# Side-chain swaps in an antibody Fv against a DUF2249 protein

A leucine projecting from a helix marked the modelled binding site on the target, a DUF2249 domain-containing protein from Hyphomicrobiales. Around it lay charged helical residues, an arginine-bearing loop and a neighbouring strand. All structures and binding effects described here were computed, and would need to be confirmed by experiment.

Target sequence: MPLDTTAPLSVLDVRRLPCELRRATIIESFDALEPGQALEIVNSFDPVPLRQHFEERTLVGFGWDYLEQGPDIWRIRLTRR

Starting Fv: VH: QVQLVQSGAEVKKPGSSVKVSCKASGGTLSNLIISWVRQAPGQGLEWMGWILVYGGFTNYAQKFQGRVIITADESSNTAYMELNSLKSEDTAVYYCAKIQAIFSSSSSSPSSFVFKIWGQGTMVTVSS VL: DIVLTQTPLSLPVSLGDQASISCRSSQSVVDPDGKTFLHWYLQKPGQSPKLLIYKASNRASGVPDRFSGSGSGTDFTLKISRVEAEDLGVYFCSQISETLVGTFGAGTKLELK

Backbone model:
């Protein structure tokens, strides 16, 4: 059976953080996940450089699912596989 | 899990400088936000500043602006706090601490943070 | 510019007593959604501080259920239902701002009578 999509997601809302702190906060939070766990990121823009960071990492699988695609609020489910 | 191991105790004269190290193990420093906090004998905790190792961004408490320099060396996985122009009132235990984001069950909540992991502390004694 | 005021500064107890520690903030540490950014740390003698309670009422991993936190807005309370010897030390309330500036209360020393 696929992952249970009705389970609550942990939510990390970075919109009030200075932009320079958002990337590190998200990466550290992802690295603290167990395989199969996910977090929802809430951001004020599409964090394309962050997605590219995860795509360049070859040792840990990830899922990237847009839950809301702006224009003002961007919600992404970031899953550790 | 990340552990933070600090350099050993130091005895310094007034007017000199001290540089305390904080080495991360069990994880890389590059994505961490490391804060420095001191505690004078018998006193409370006093925030000094932080560094985001990626990008080299820092923020210092106004009390220490101009005297504190917080740096990091990714190759040695170590953060540093340097305090200049030491005075006797700078005698304290100096801690490094990792800042950790707290998750929310609601997507409308702002982020929150804690000092999750602390180094063992470094006693710095400033005396003539 | 948040100031955290703890009372009492010293709390003498006997083992098995109930203990109550107060923390008051100069500004609300509750966001518009009612989420609370006030946290509690315990510093045991000779040790570094350790996270005890986060977001006013959530116990950190490994913290016994005799510890409970409550409060909102500007007034917060930490309670210990039955004090044990391992609970002795200094309790600090704290918050971290959106720019990651840390603020600590002055501490409450829990000590034997």
């Amino acid at each position: 059976m696929p992952l249970d999509t009705t389970a609550p997601l942990s939510v990390l809302d970075v919109r009030r953080l200075p932009c320079e702190l958002r990337r590190a906060t998200i990466i550290e939070s992802f690295d603290a996940l167990e395989p199969g766990q996910a977090l929802e990121i809430v951001n004020s823009f599409d964090p394309v450089p962050l997605r590219q960071h995860f795509e360049e990492r070859t040792l840990v699988g990830f899922g990237w699912d847009y839950l809301e695609q702006g224009p003002d609020i961007w919600r992404i489910r970031l899953t550790r596989r | 899990q990340v552990q933070l191991v600090q350099s050993g105790a130091e005895v310094k004269k007034p007017g000199s400088s001290v540089k305390v190290s904080c080495k991360a193990s069990g994880g890389t420093l590059s994505n961490l936000i490391i804060s420095w906090v001191r505690q004078a004998p018998g006193q409370g905790l006093e925030w000094m500043g932080w560094i985001l190792v990626y990008g080299g961004f820092t923020n210092y408490a106004q009390k220490f602006q101009g005297r504190v320099i917080i740096t990091a060396d990714e190759s040695s996985n170590t953060a540093y706090m340097e305090l200049n122009s030491l005075k006797s009132e700078d005698t304290a235990v100096y801690y490094c601490a990792k800042i950790q984001a707290i998750f929310s069950s609601s997507s409308s909540s702002p982020s929150s943070f804690v000092f999750k992991i602390w180094g063992q502390g470094t006693m710095v004694t400033v005396s003539s | 510019d948040i100031v955290l005021t703890q009372t009492p500064l010293s709390l003498p107890v006997s083992l098995g007593d109930q203990a109550s520690i107060s923390c008051r903030s100069s500004q609300s540490v509750v966001d518009p959604d009612g989420k609370t950014f006030l946290h509690w740390y315990l510093q045991k003698p000779g040790q570094s501080p350790k996270l005890l309670i986060y977001k006013a009422s959530n116990r950190a991993s490994g913290v016994p259920d005799r510890f409970s936190g409550s409060g909102s807005g500007t007034d917060f309370t930490l309670k210990i239902s039955r004090v044990e010897a391992e609970d002795l030390g200094v309790y600090f309330c704290s918050q971290i701002s959106e720019t990651l500036v840390g603020t600590f209360g002055a501490g409450t020393k829990l000590e034997l009578k």

Residues are numbered sequentially along each chain, not by an antibody scheme, and those labelled heavy or light belong to the binder.

In the starting model, heavy Trp50, heavy Leu52 and light Leu100 gathered around that leucine, target Leu21. Salt bridges joined heavy Lys98 to target Glu28 and light Glu98 to target Arg16, while CDR-H3 formed backbone hydrogen bonds with target Val11 and Asp13.

## 1. Heavy Ser105Thr

Heavy Ser105Thr left predicted affinity about as it was. This CDR-H3 serine had no stable contact, and threonine only grazed target Leu9 and Val11, so the added methyl group apparently contributed little. The starting Fv remained the best design so far.

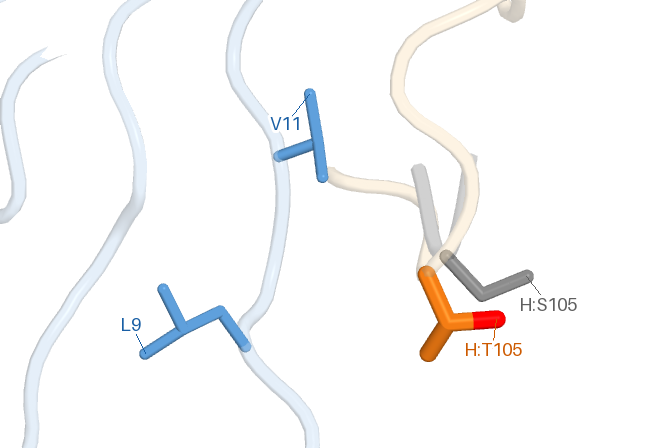
Heavy Ser105Thr beside target Leu9 and Val11, with the old side chain gray, the new one orange and target residues blue. Dashes in these pictures mark polar contacts in a single prediction; the text counts only contacts that most of the models share.

## 2. Heavy Ser104Arg

Modelled engagement of the target by the heavy Ser104Arg mutant waned. The CDR-H3 serine had rested against target Val11 and paired with its backbone, whereas the mutant could not be placed reliably. A long, charged side chain may have been hard to fit beside the strand, and serine was retained.

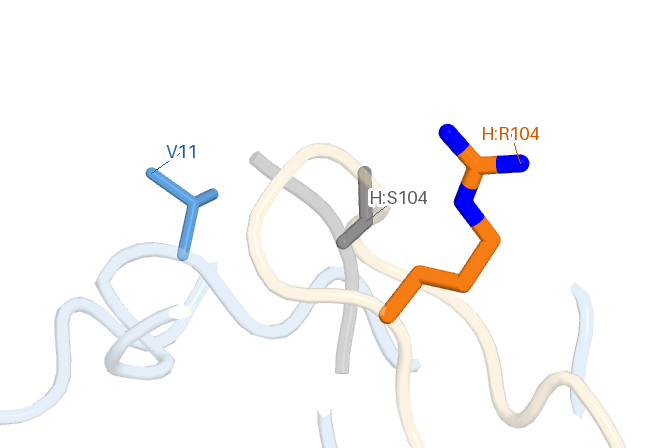
Heavy Ser104Arg with target Val11.

## 3. Heavy Ile102Lys

After heavy Ile102Lys, computed affinity was much the same. Neither residue held a steady contact from this CDR-H3 position, which probably explained why a charge was tolerated. Elsewhere, heavy Phe103 gained packing with target Val11 and heavy Leu32 lost it with target Glu28. The swap was not kept.

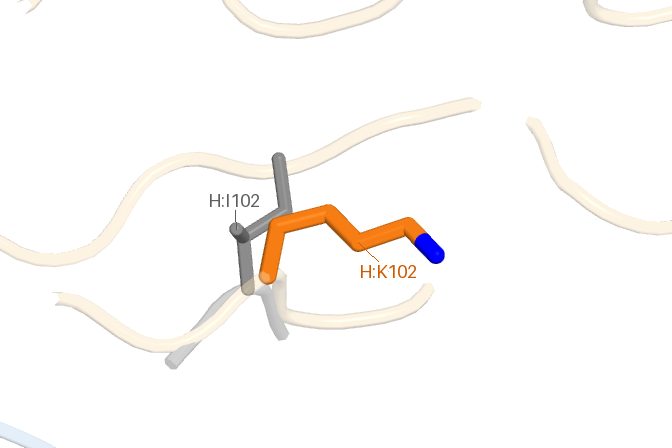
Heavy Ile102Lys, with no target residue near enough to be drawn.

## 4. Heavy Ile33Tyr

In the heavy Ile33Tyr mutant, predicted recognition of the target was poorer. The CDR-H1 isoleucine had lightly touched target Leu21 and Thr25, and tyrosine gave no dependable pose. The space facing the helix may have been too narrow for an aromatic ring, and the swap was dropped.

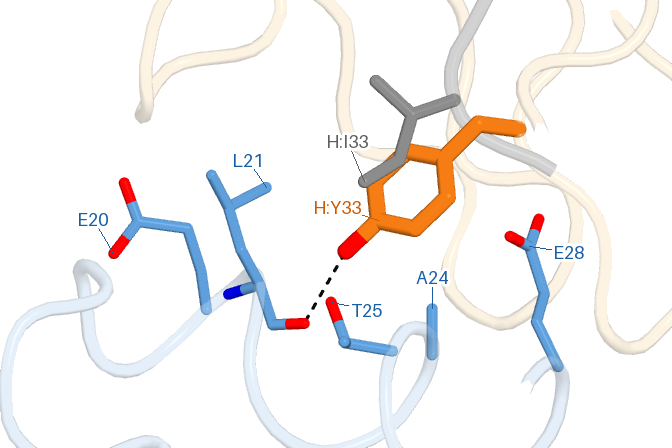
Heavy Ile33Tyr facing target Glu20, Leu21, Ala24, Thr25 and Glu28.

## 5. Heavy Ser104Ile

Heavy Ser104Ile amounted to a neutral swap for predicted binding. Isoleucine gave up serine's packing and backbone bond with target Val11 and merely brushed target Ser10. Heavy Ser111 gained a backbone pairing with target Val11 but lost a hydrogen bond to target Asp13, and heavy Ser107 and Pro110 released target Arg75 and Arg16, respectively. Light Asp33 formed a salt bridge with target Arg16 while approaching the like charge of target Asp13. Gains and losses seemed to cancel, and serine stayed.

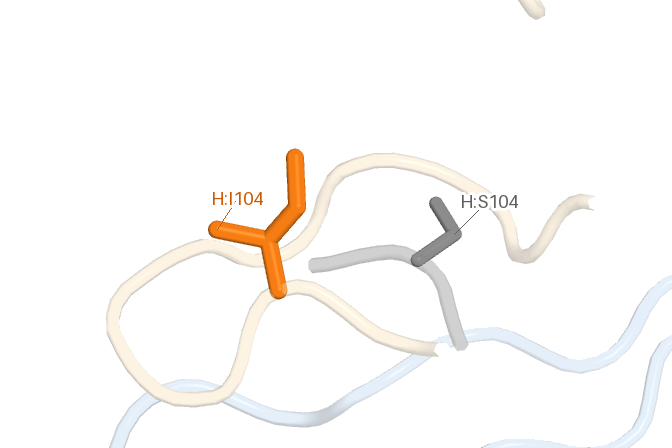
Heavy Ser104Ile, with the old binder overlaid on the new pose and no target residue close enough to show.

## 6. Light Leu100Gly

Light Leu100Gly weakened predicted affinity. The CDR-L3 leucine had lain against target Leu21, and with glycine no convincing complex emerged. Removing the side chain probably uncovered part of this hydrophobic contact and may also have loosened the loop. Leucine was retained.

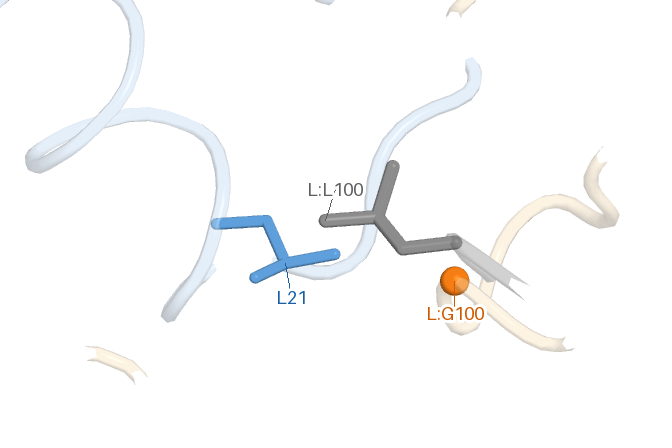
Light Leu100Gly with target Leu21.

## 7. Heavy Gln100His

Computed engagement by the heavy Gln100His mutant persisted essentially unchanged. Both polar residues only skimmed target Glu28 from CDR-H3. Heavy Leu32 lost its packing with that glutamate and heavy Ser107 its backbone hydrogen bond to target Arg75, suggesting that neither contact was critical. The swap was set aside.

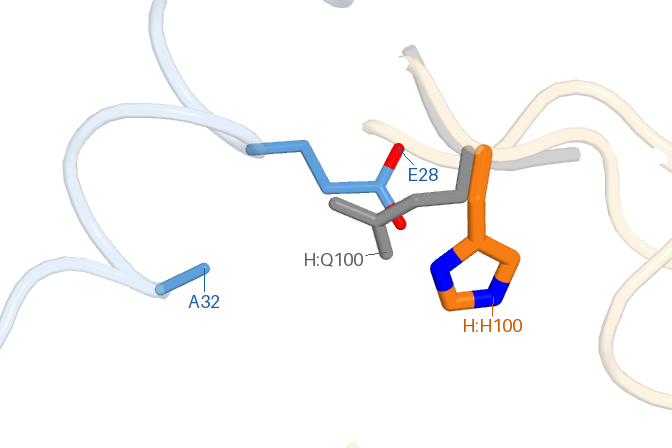
Heavy Gln100His near target Glu28 and Ala32.

## 8. Light Glu98Asp

After light Glu98Asp, predicted affinity was higher. The CDR-L3 glutamate had both packed against target Arg16 and formed a salt bridge with it. Aspartate, which carries the same charge but is one methylene shorter, kept only the packing, so the contacts did not explain the gain. This mutant became the best design so far.

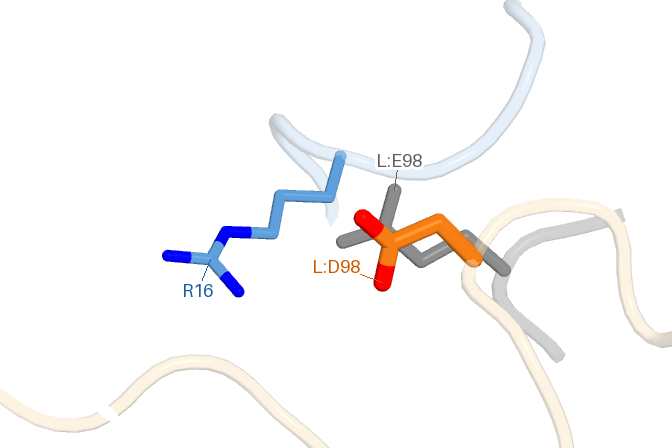
Light Glu98Asp with target Arg16.

## 9. Heavy Ser107Val

In the heavy Ser107Val mutant, modelled recognition was intact but no better. The CDR-H3 serine had sat at the fringe of target Val11, Glu40, Val42 and Arg75, and valine settled more closely against target Glu40 and Arg75. Nonpolar contact with these charged residues seemed to offer little, and the swap was not carried forward.

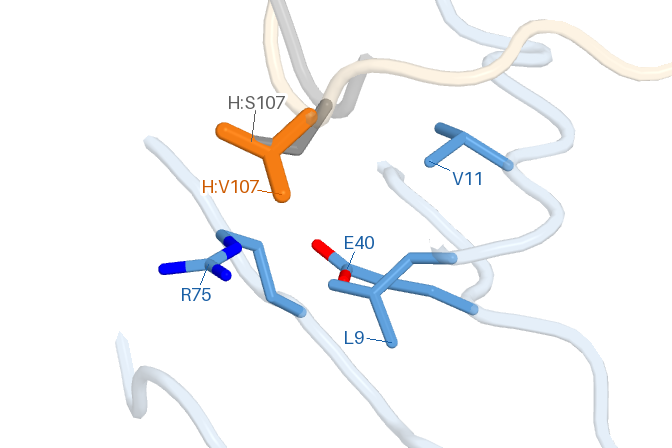
Heavy Ser107Val among target Leu9, Val11, Glu40 and Arg75.

## 10. Heavy Ser107Lys

Heavy Ser107Lys was a downgrade to predicted binding. In place of serine's glancing contacts, lysine made a backbone hydrogen bond to target Arg75 but no salt bridge with nearby target Glu40. Heavy Pro110 also came away from target Arg16. An unpaired charge and the lost packing may have outweighed the new bond, and lysine was rejected.

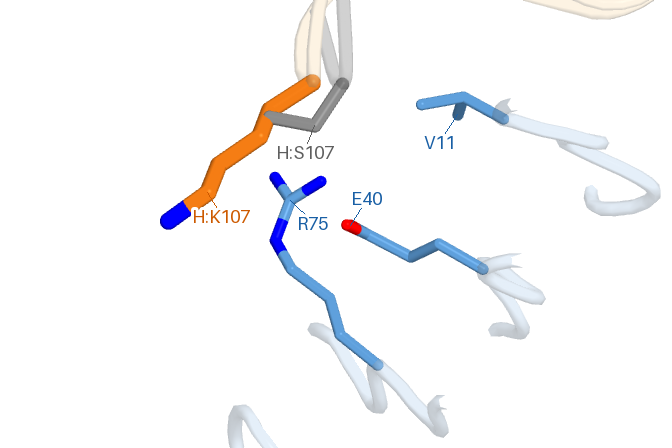
Heavy Ser107Lys near target Val11, Glu40 and Arg75.

## 11. Light Phe37Tyr

Light Phe37Tyr left computed affinity roughly where it was. With or without the hydroxyl, this CDR-L1 ring made only marginal contact with target Arg16, and no hydrogen bond to the target appeared. Phenylalanine stayed.

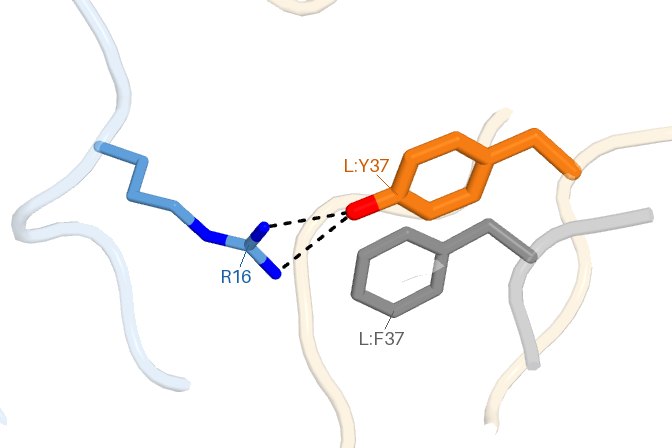
Light Phe37Tyr with target Arg16.

## 12. Heavy Phe103Leu

Predicted engagement by the heavy Phe103Leu mutant intensified. In the best design so far, this CDR-H3 phenylalanine had leaned on target Ser10 and Ser29. Leucine kept target Ser10 and reached target Leu12 and Leu39, suggesting that a smaller, branched side chain fitted this hydrophobic patch more comfortably. The swap was carried forward with light Glu98Asp.

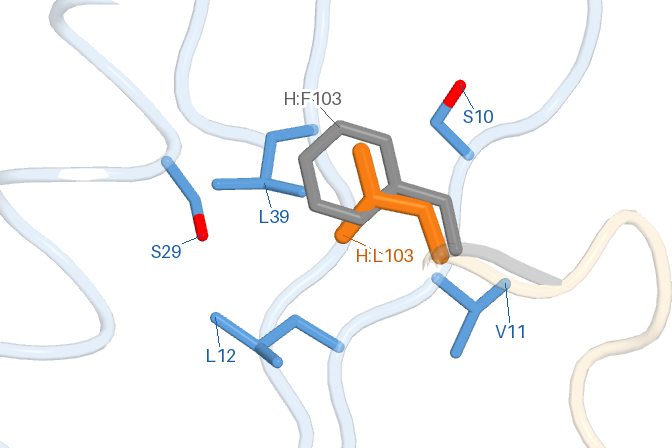
Heavy Phe103Leu among target Ser10, Val11, Leu12, Ser29 and Leu39.

## 13. Heavy Ser111Lys

After heavy Ser111Lys, expected affinity was far lower. The CDR-H3 serine had hydrogen-bonded to the backbone of target Asp13, whereas lysine lost that bond and brought a positive charge close to target Arg16. Light Asp98 also lost its packing with that arginine, although heavy Tyr54 gained contact with target Arg23. Repulsion and the missing bond probably both contributed, and the swap was discarded.

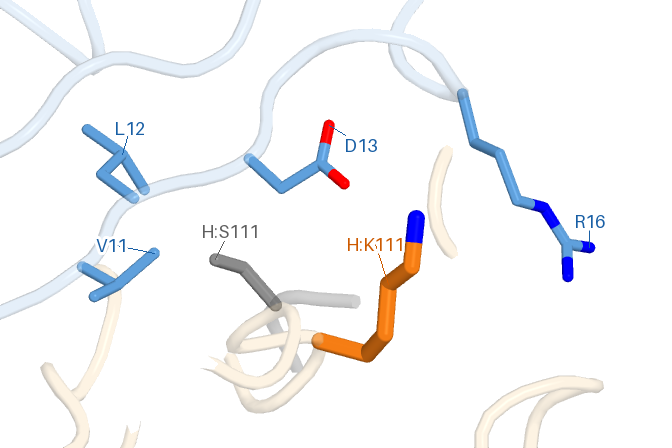
Heavy Ser111Lys beside target Val11, Leu12, Asp13 and Arg16.

## 14. Heavy Leu103Tyr

In the heavy Leu103Tyr mutant, computed recognition was far poorer. Leucine had nestled against target Ser10, Leu12 and Leu39, but tyrosine yielded no trustworthy pose. Together with the phenylalanine result, this suggested that the patch disfavored aromatic bulk, perhaps more so with a hydroxyl to bury. Leucine was retained.

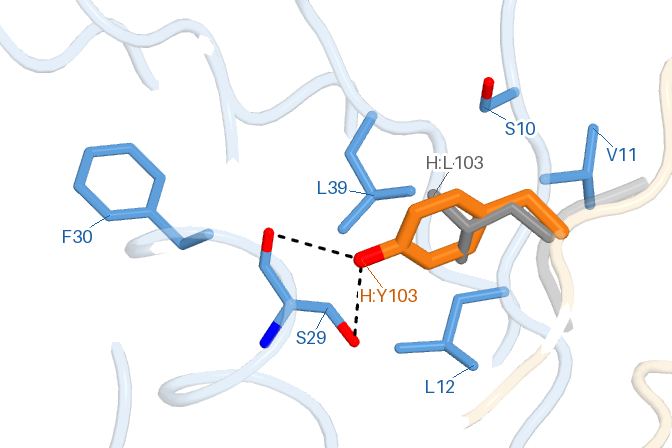
Heavy Leu103Tyr among target Ser10, Val11, Leu12, Ser29, Phe30 and Leu39.

## 15. Heavy Ser107Arg

Heavy Ser107Arg was an upgrade to predicted binding. Serine had only brushed target Leu9, Val11, Glu40 and Arg75. Arginine packed against target Leu9 and Glu40 and formed a salt bridge with the latter, despite lying near the like charge of target Arg75. Because lysine had fared worse, charge alone was an unlikely explanation, and the reach and shape of the guanidinium group may have mattered. Lysine had, however, been tested before heavy Phe103Leu was present. The arginine mutant became the best design so far.

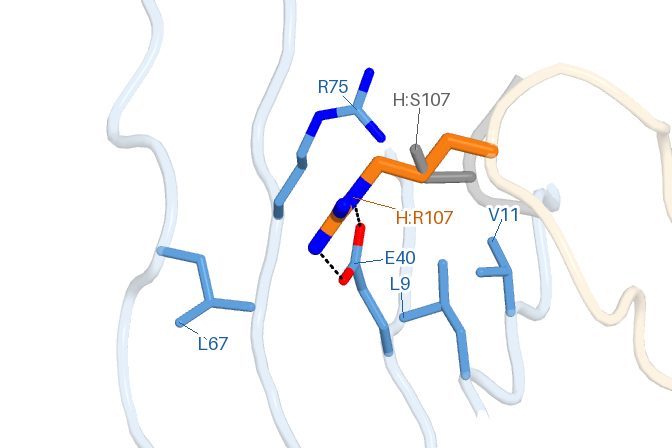
Heavy Ser107Arg among target Leu9, Val11, Glu40, Leu67 and Arg75.

## 16. Heavy Leu32Phe

Heavy Leu32Phe made no appreciable difference to predicted affinity. Both CDR-H1 side chains rested on target Glu28, and the larger ring found no new partner. The swap was not kept.

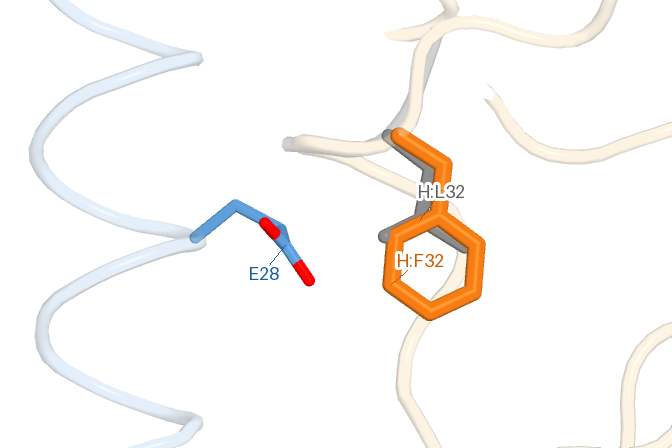
Heavy Leu32Phe with target Glu28.

## The final design

The best design overall combined light Glu98Asp, heavy Phe103Leu and heavy Ser107Arg. Its predicted binding was far better than that of the starting Fv, although its interface was modelled with only moderate confidence.

Final Fv: VH: QVQLVQSGAEVKKPGSSVKVSCKASGGTLSNLIISWVRQAPGQGLEWMGWILVYGGFTNYAQKFQGRVIITADESSNTAYMELNSLKSEDTAVYYCAKIQAILSSSRSSPSSFVFKIWGQGTMVTVSS VL: DIVLTQTPLSLPVSLGDQASISCRSSQSVVDPDGKTFLHWYLQKPGQSPKLLIYKASNRASGVPDRFSGSGSGTDFTLKISRVEAEDLGVYFCSQISDTLVGTFGAGTKLELK

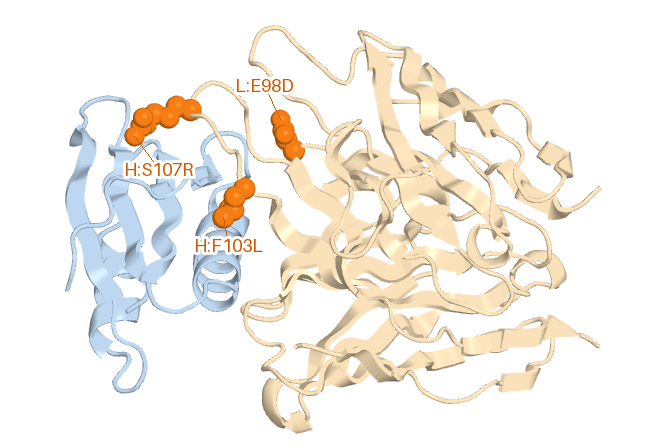
The whole final complex, with the target pale blue, the binder pale orange and side chains that differ from the start as orange spheres.

## What the predictions favored

Along the target helix, the predictions favored hydrophobic cover for target Leu21, supplied by heavy Trp50, heavy Leu52 and light Leu100, of which only the last was tested by a swap. Heavy Phe113 covered target Leu17 and Thr25, and heavy Lys98 paired with target Glu28, although neither was varied.

Along the target strands, they favored a medium-sized aliphatic residue at heavy 103, against target Leu12, and arginine at heavy 107, within reach of target Glu40. Small serines at heavy 104 and 111 suited hydrogen bonding to the backbone of target Val11 and Asp13, though isoleucine was tolerated at heavy 104. Around target Arg16, the favored design was acidic, with light Asp31 forming the salt bridge and light Asp98 packing alongside.

The predictions argued against aromatic rings at heavy 103, tyrosine at heavy 33, glycine at light 100, arginine at heavy 104 and lysine at heavy 107. They strongly disfavored lysine at heavy 111, where its positive charge faced target Arg16.